# Designing an antibody Fv against the curli assembly protein CsgC

Target, CsgC from Acidobacteriota (possibly a single domain): MALALMLILSSGDLMAQRRINFRRGHSSATVSGKIGARGYQEYMLRGRAGQVMSIEITSGNGAVIVNAGTASGRSFSLDMTGGDHMLSIVNTGSRKTSYTLTVSIR

Starting Fv, heavy and light variable domains: VH: QVQLVQSGAEVKKPGSSVKVSCKASGYSFGNNLINWVRQAPGQGLEWMGRVWPGYGLIDYAEKFKKRVTITADKSTSTAYMELSSLRSEDTAVYYCARLKNFRSGFDYWGQGTLVTVSS VL: EIVLTQSPDFQSVTPKEKVTITCSANSAVRRMYWYQQKPDQSPKLWVHGTSKLASGVPSRFSGSGSGTDFTLTINSLEAEDAATYYCHHSSYRSETFGGGTKVEIK

The site combines strands, carrying target Arg38, Tyr40, Glu42, Ile65, Asn67, Met86 and Val90, with loops carrying Met15, Gln17, Gly69, Ser72 and Thr92. Initially, the heavy chain covers the region around Ile65 and Ser72 and reaches Met86, while the light chain meets Met15, Tyr40 and Glu42. Numbering is sequential along each chain.

No binder here has been made or tested; all structures and binding effects are predictions. Each round alters the incumbent, the best design so far, and is judged against it.

## Round 1: light-chain Ser27→Gly

With Ser27→Gly, predicted affinity stays about where it was. This CDR-L1 position has no lasting hold on the target as either residue, so the serine hydroxyl probably contributes little. The starting design remains the incumbent.

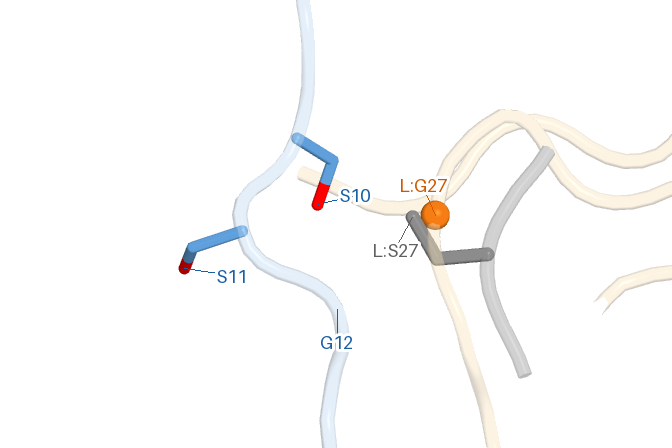
Light-chain Ser27→Gly near target Ser10, Ser11 and Gly12, with the old side chain gray, the new orange and target residues blue. The close-ups each come from a single predicted structure, whose polar contacts are dashed; the description keeps to bonds found in a majority of the models.

## Round 2: heavy-chain Ile58→Glu

If Ile58→Glu is introduced, the predicted verdict is essentially no change. In CDR-H2, isoleucine only grazes target Arg38. Glutamate hydrogen-bonds to that arginine through its own backbone but forms no salt bridge, so the new charge appears to go unused. The change is dropped.

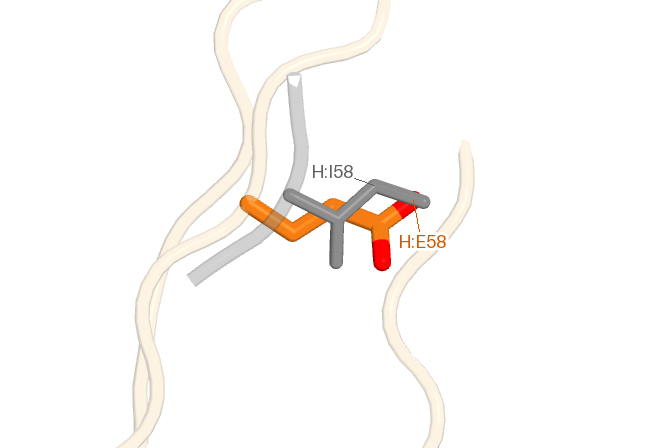
Heavy-chain Ile58→Glu, with no target residue near enough to draw.

## Round 3: heavy-chain Leu57→Gly

For Leu57→Gly, the affinity prediction is a decline from the incumbent. This CDR-H2 leucine rests against target Arg38 and Thr92. Glycine reaches neither, and heavy-chain Tyr55 also loses Thr92. Leucine probably fills space here and steadies its neighbor, and it is retained.

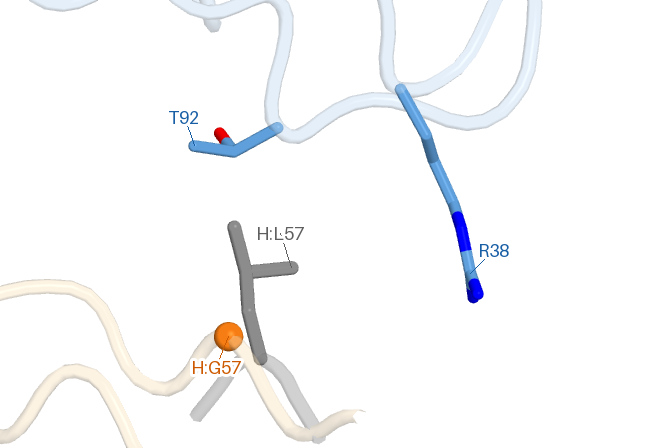
Heavy-chain Leu57→Gly beside target Arg38 and Thr92.

## Round 4: heavy-chain Tyr55→Ile

The binding outlook for Tyr55→Ile is likely to be strongly negative. The CDR-H2 tyrosine lies against target Ile65 and Thr92 and hydrogen-bonds to Ser72 and the Gly73 backbone. With isoleucine, the complex cannot be modelled reliably, so the new contacts are unknown. Tyrosine stays; its combination of a broad ring and a polar tip plausibly suits this partly nonpolar, partly polar patch.

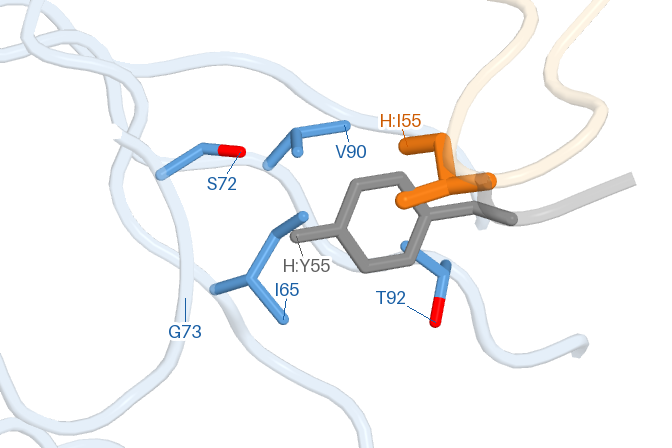
Heavy-chain Tyr55→Ile, with target Ile65, Ser72, Gly73, Val90 and Thr92.

## Round 5: heavy-chain Asn31→Gln

With Asn31→Gln, computed affinity holds roughly level. The longer CDR-H1 amide preserves the hydrogen bond to target Ser72, adds bonding to its backbone and touches Ala71. Either amide seems adequate for this loop, and extra contacts need not bring a gain. Asparagine is kept.

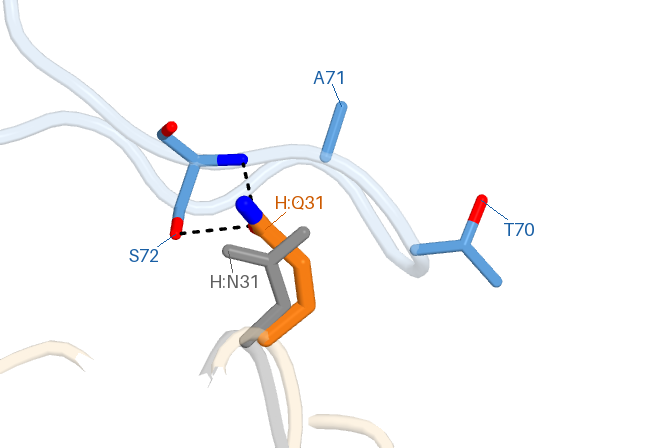
Heavy-chain Asn31→Gln near target Thr70, Ala71 and Ser72.

## Round 6: heavy-chain Trp52→Phe/Asp59→Tyr

If Trp52→Phe/Asp59→Tyr is introduced, binding is expected to be about the same. Both positions lie in CDR-H2. Phenylalanine retains tryptophan's contacts with target Ile65 and Asn67 but loses Val90. Tyr59 gives up the salt bridge to target Arg38, merely brushing it and Val90. Neither lost interaction looks essential, although the changes could offset each other. The pair is set aside.

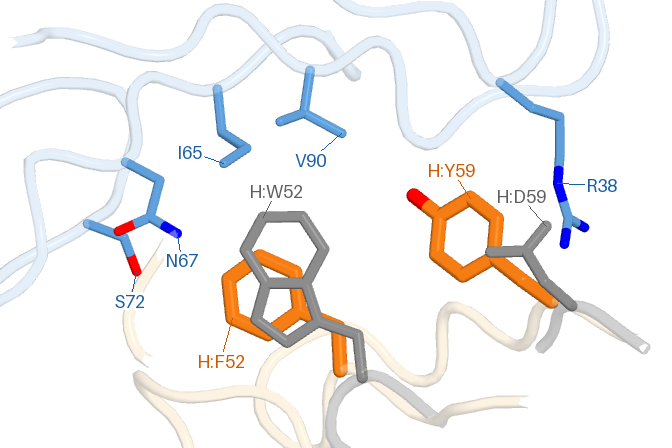
Heavy-chain Trp52→Phe/Asp59→Tyr, with target Arg38, Ile65, Asn67 and Val90.

## Round 7: heavy-chain Leu57→Ile

Predicted affinity for Leu57→Ile falls below the incumbent's. Isoleucine still meets target Thr92 but misses Arg38. It matches leucine in size and hydrophobicity while branching closer to the backbone. Together with the glycine result, this suggests that the shape needed to reach both target residues matters. Leucine stays.

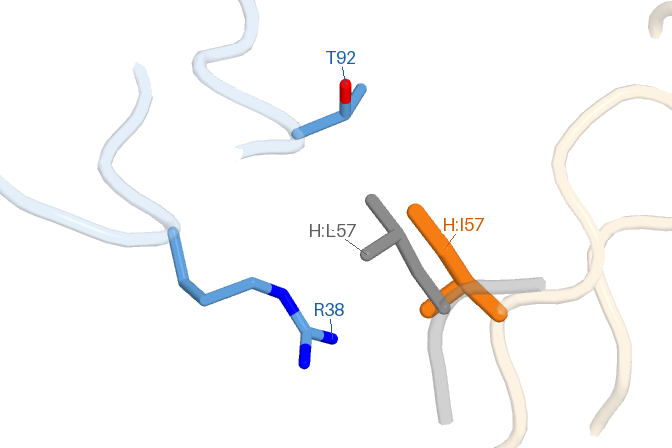
Heavy-chain Leu57→Ile beside target Arg38 and Thr92.

## Round 8: light-chain Ala28→Met/Tyr92→Ile

For Ala28→Met/Tyr92→Ile, the binding outlook is likely neutral. In CDR-L1, alanine skims target Leu14, and methionine finds no stable partner. In CDR-L3, isoleucine keeps tyrosine's contact with target Tyr40 but loses Gly39. A sizable aliphatic group may therefore suffice at position 92, though it is not tried alone. Neither change is adopted.

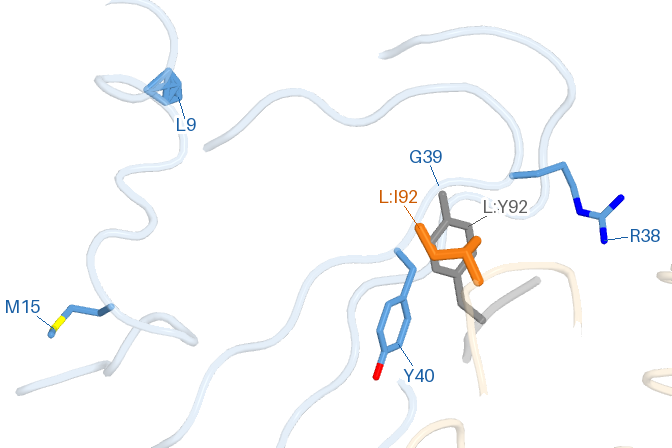
Light-chain Tyr92→Ile, with target Met15, Arg38, Gly39 and Tyr40.

## Round 9: heavy-chain Asp59→Leu/Phe102→Ile

With Asp59→Leu/Phe102→Ile, modelled affinity is largely unchanged. Leu59 loses the salt bridge to target Arg38, again suggesting that it is dispensable. In CDR-H3, Ile102 trades phenylalanine's contact with target Ser88 for a glancing one with Glu42, while the backbone of heavy-chain Lys100 gains a hydrogen bond to target Asn67. The starting design still stands.

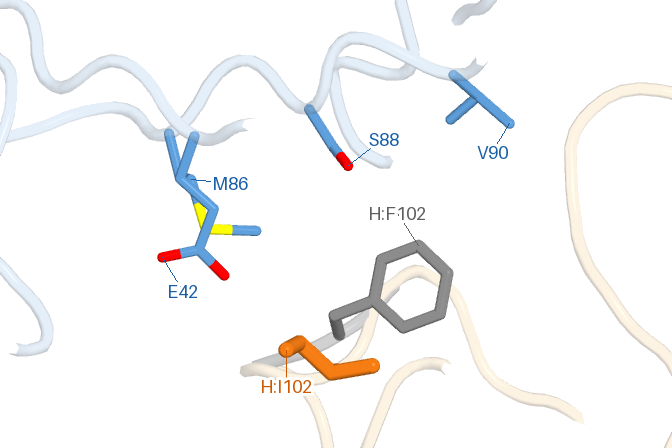
Heavy-chain Phe102→Ile near target Glu42, Met86, Ser88 and Val90.

## Round 10: light-chain Arg30→Met

If Arg30→Met is introduced, the predicted verdict is improvement. The CDR-L1 arginine hydrogen-bonds to the backbone of target Met15 and touches Gln17; methionine instead settles against Leu14. Elsewhere, heavy-chain Arg103 gains a salt bridge to target Glu42, and heavy-chain Asn31 meets Ala71. An uncharged side chain may suit this hydrophobic stretch better, although those other gains could contribute. This design becomes the incumbent.

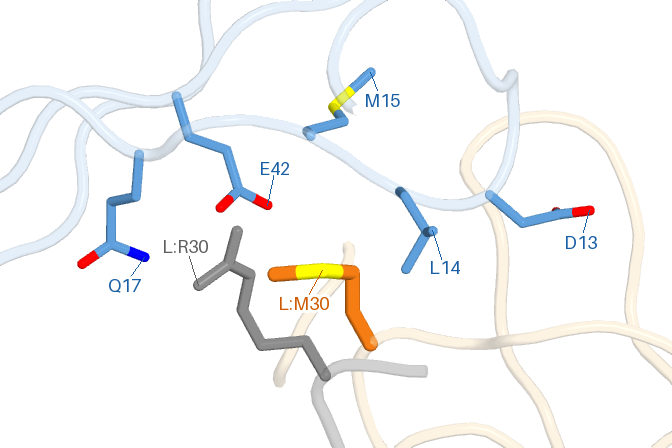
Light-chain Arg30→Met, with target Leu14, Met15, Gln17 and Glu42.

## Round 11: light-chain Tyr92→Ser

For Tyr92→Ser, the affinity prediction is a step down. In the new incumbent, tyrosine spans target Arg38, Gly39 and Tyr40 and hydrogen-bonds to the Arg38 backbone. Serine retains only Tyr40. The isoleucine of round 8 did likewise with no apparent cost, so lost nonpolar bulk is a plausible explanation. Serine is rejected.

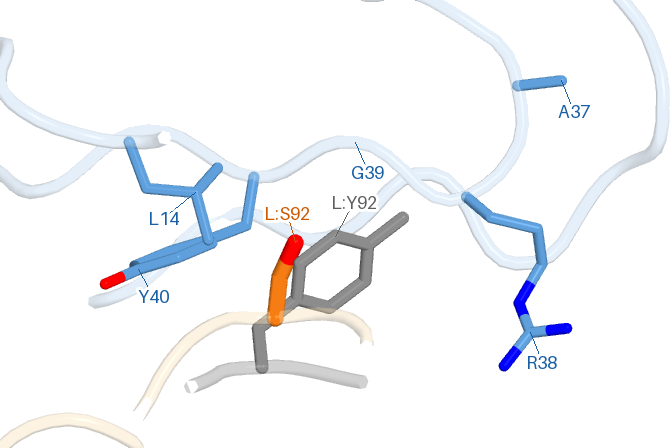
Light-chain Tyr92→Ser beside target Arg38, Gly39 and Tyr40.

## Round 12: light-chain Met30→Tyr/Tyr92→Phe

The binding outlook for Met30→Tyr/Tyr92→Phe is likely positive. Tyr30 keeps target Leu14, extends to Met15 and Gln17, and restores hydrogen bonding to the Met15 backbone, combining what methionine and arginine each offered. Phe92 retains only target Tyr40 but preserves the ring's bulk. Meanwhile, heavy-chain Asn101 gains contacts with target Asn67 and Gly69, and heavy-chain Arg103 loses packing with Glu42 and Met86. Neither change can be credited separately, and both enter the incumbent.

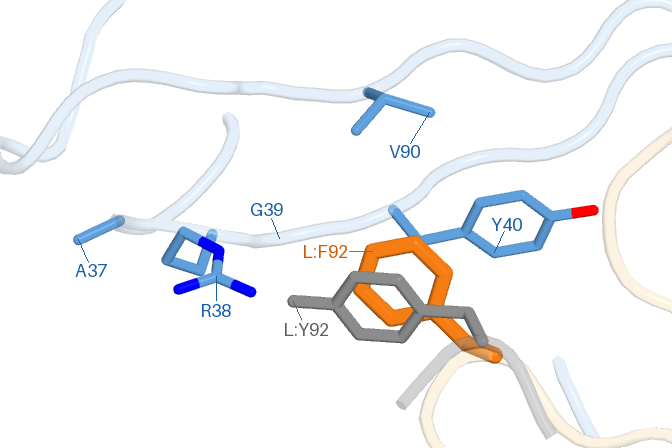
Light-chain Tyr92→Phe, with target Arg38, Gly39, Tyr40 and Val90.

## Round 13: heavy-chain Trp52→Leu

With Trp52→Leu, predicted affinity rises. Tryptophan covers target Ile65, Asn67 and Val90, whereas leucine keeps only Val90, and the binder shifts on the target. Heavy-chain Asn31 moves from target Thr70 and Ala71 toward Asn67 and Gly69, heavy-chain Leu57 gains Tyr40, and heavy-chain Tyr55 loses its bond to Gly73.

The compact side chain may let the surrounding loops seat better, something the phenylalanine pairing in round 6 gave no sign of. Leu52 is carried forward.

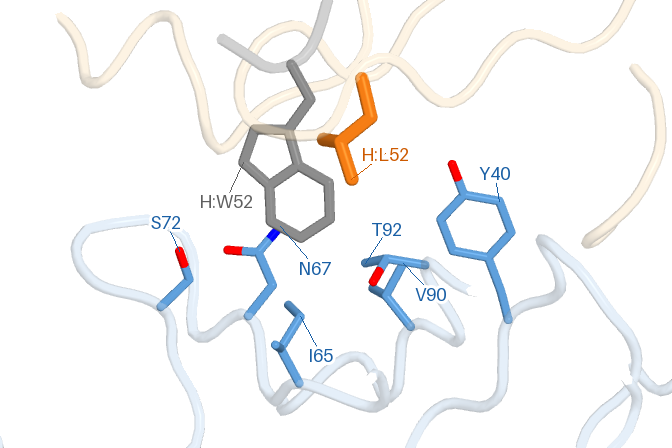
Heavy-chain Trp52→Leu, with target Tyr40, Ile65, Asn67 and Val90.

## Round 14: heavy-chain Arg103→Gln

If Arg103→Gln is introduced, the predicted verdict is severe impairment. This CDR-H3 arginine now hydrogen-bonds to target Gln17 and lies along Met86. The shorter, neutral glutamine keeps only Met86. The binder shifts again: heavy-chain Leu52 leaves target Val90, and heavy-chain Asn31 loses its packing with Asn67 and Gly69. Arginine's reach, and perhaps its charge, seems to secure the arrangement, and it is retained.

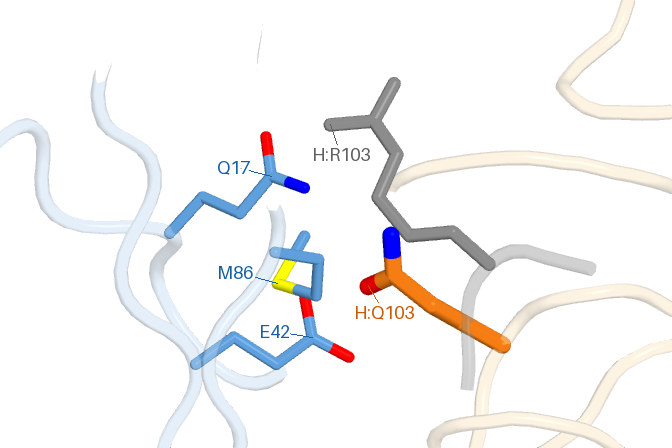
Heavy-chain Arg103→Gln near target Gln17, Glu42 and Met86, with the old binder overlaid on the new pose.

## Round 15: light-chain Ser90→Trp/Arg93→Leu

Predicted affinity for Ser90→Trp/Arg93→Leu drops far below the incumbent's. In CDR-L3, serine lightly touches target Met15, and arginine grazes Asp13. Tryptophan presses against Met15, while leucine makes no lasting contact. As in round 14, heavy-chain Leu52 and Asn31 lose their packing with target Val90, Asn67 and Gly69. The large ring may disturb the fit, or the positive charge near Asp13 may be missed; the pair cannot distinguish these. Both changes are discarded.

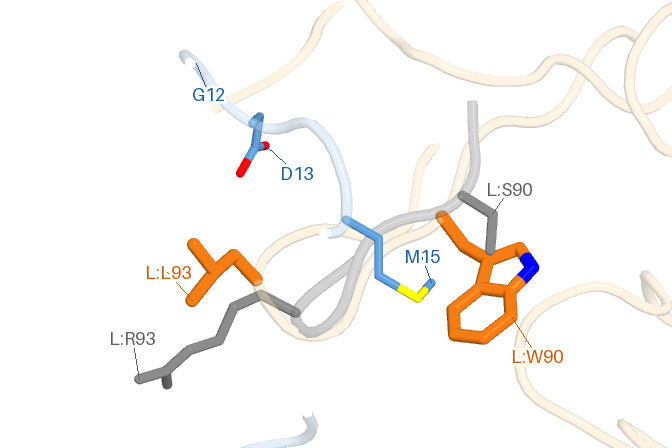
Light-chain Ser90→Trp/Arg93→Leu near target Gly12, Asp13 and Met15.

## The final design

The best design comes from round 13 and carries heavy-chain Trp52→Leu and light-chain Arg30→Tyr/Tyr92→Phe. Its predicted binding is far better than the starting design's, and its interface is modelled with confidence.

Final Fv: VH: QVQLVQSGAEVKKPGSSVKVSCKASGYSFGNNLINWVRQAPGQGLEWMGRVLPGYGLIDYAEKFKKRVTITADKSTSTAYMELSSLRSEDTAVYYCARLKNFRSGFDYWGQGTLVTVSS VL: EIVLTQSPDFQSVTPKEKVTITCSANSAVYRMYWYQQKPDQSPKLWVHGTSKLASGVPSRFSGSGSGTDFTLTINSLEAEDAATYYCHHSSFRSETFGGGTKVEIK

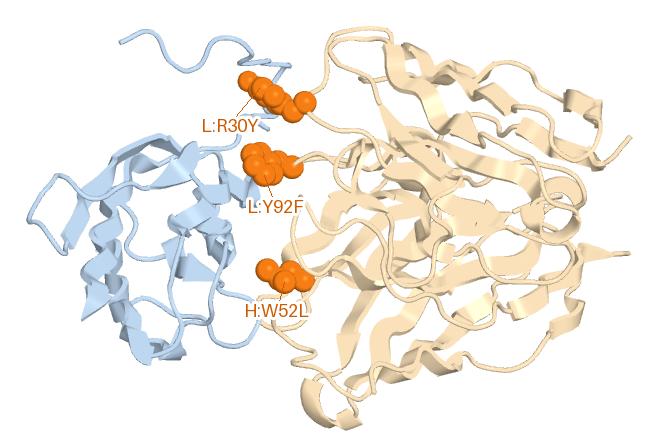
The final complex, with the target pale blue, the binder pale orange and side chains that differ from the start as orange spheres.

## What this target wants from a binder

On the heavy chain, the predictions favor compact, nonpolar Leu52 against target Val90, and Tyr55 covering Ile65 and Thr92 while hydrogen-bonding to Ser72. They favor leucine's particular shape at 57, across target Arg38, Tyr40 and Thr92, and the long, polar Arg103 joining Gln17 to Met86. Either amide tried at heavy-chain position 31 serves target Ser72.

On the light chain, they favor uncharged bulk at 30, beside target Met15, and a substantial hydrophobic side chain at 92, against Tyr40. Tyr30 with Phe92 is the best combination tried.

The predictions argue against heavy-chain Ile55, Gly57, Ile57 and Gln103, and against light-chain Ser92 or the Trp90/Leu93 pair. The heavy-chain Asp59 salt bridge appears optional. Overall, they favor side chains that help the whole Fv sit well on the target, even when those side chains make fewer contacts themselves.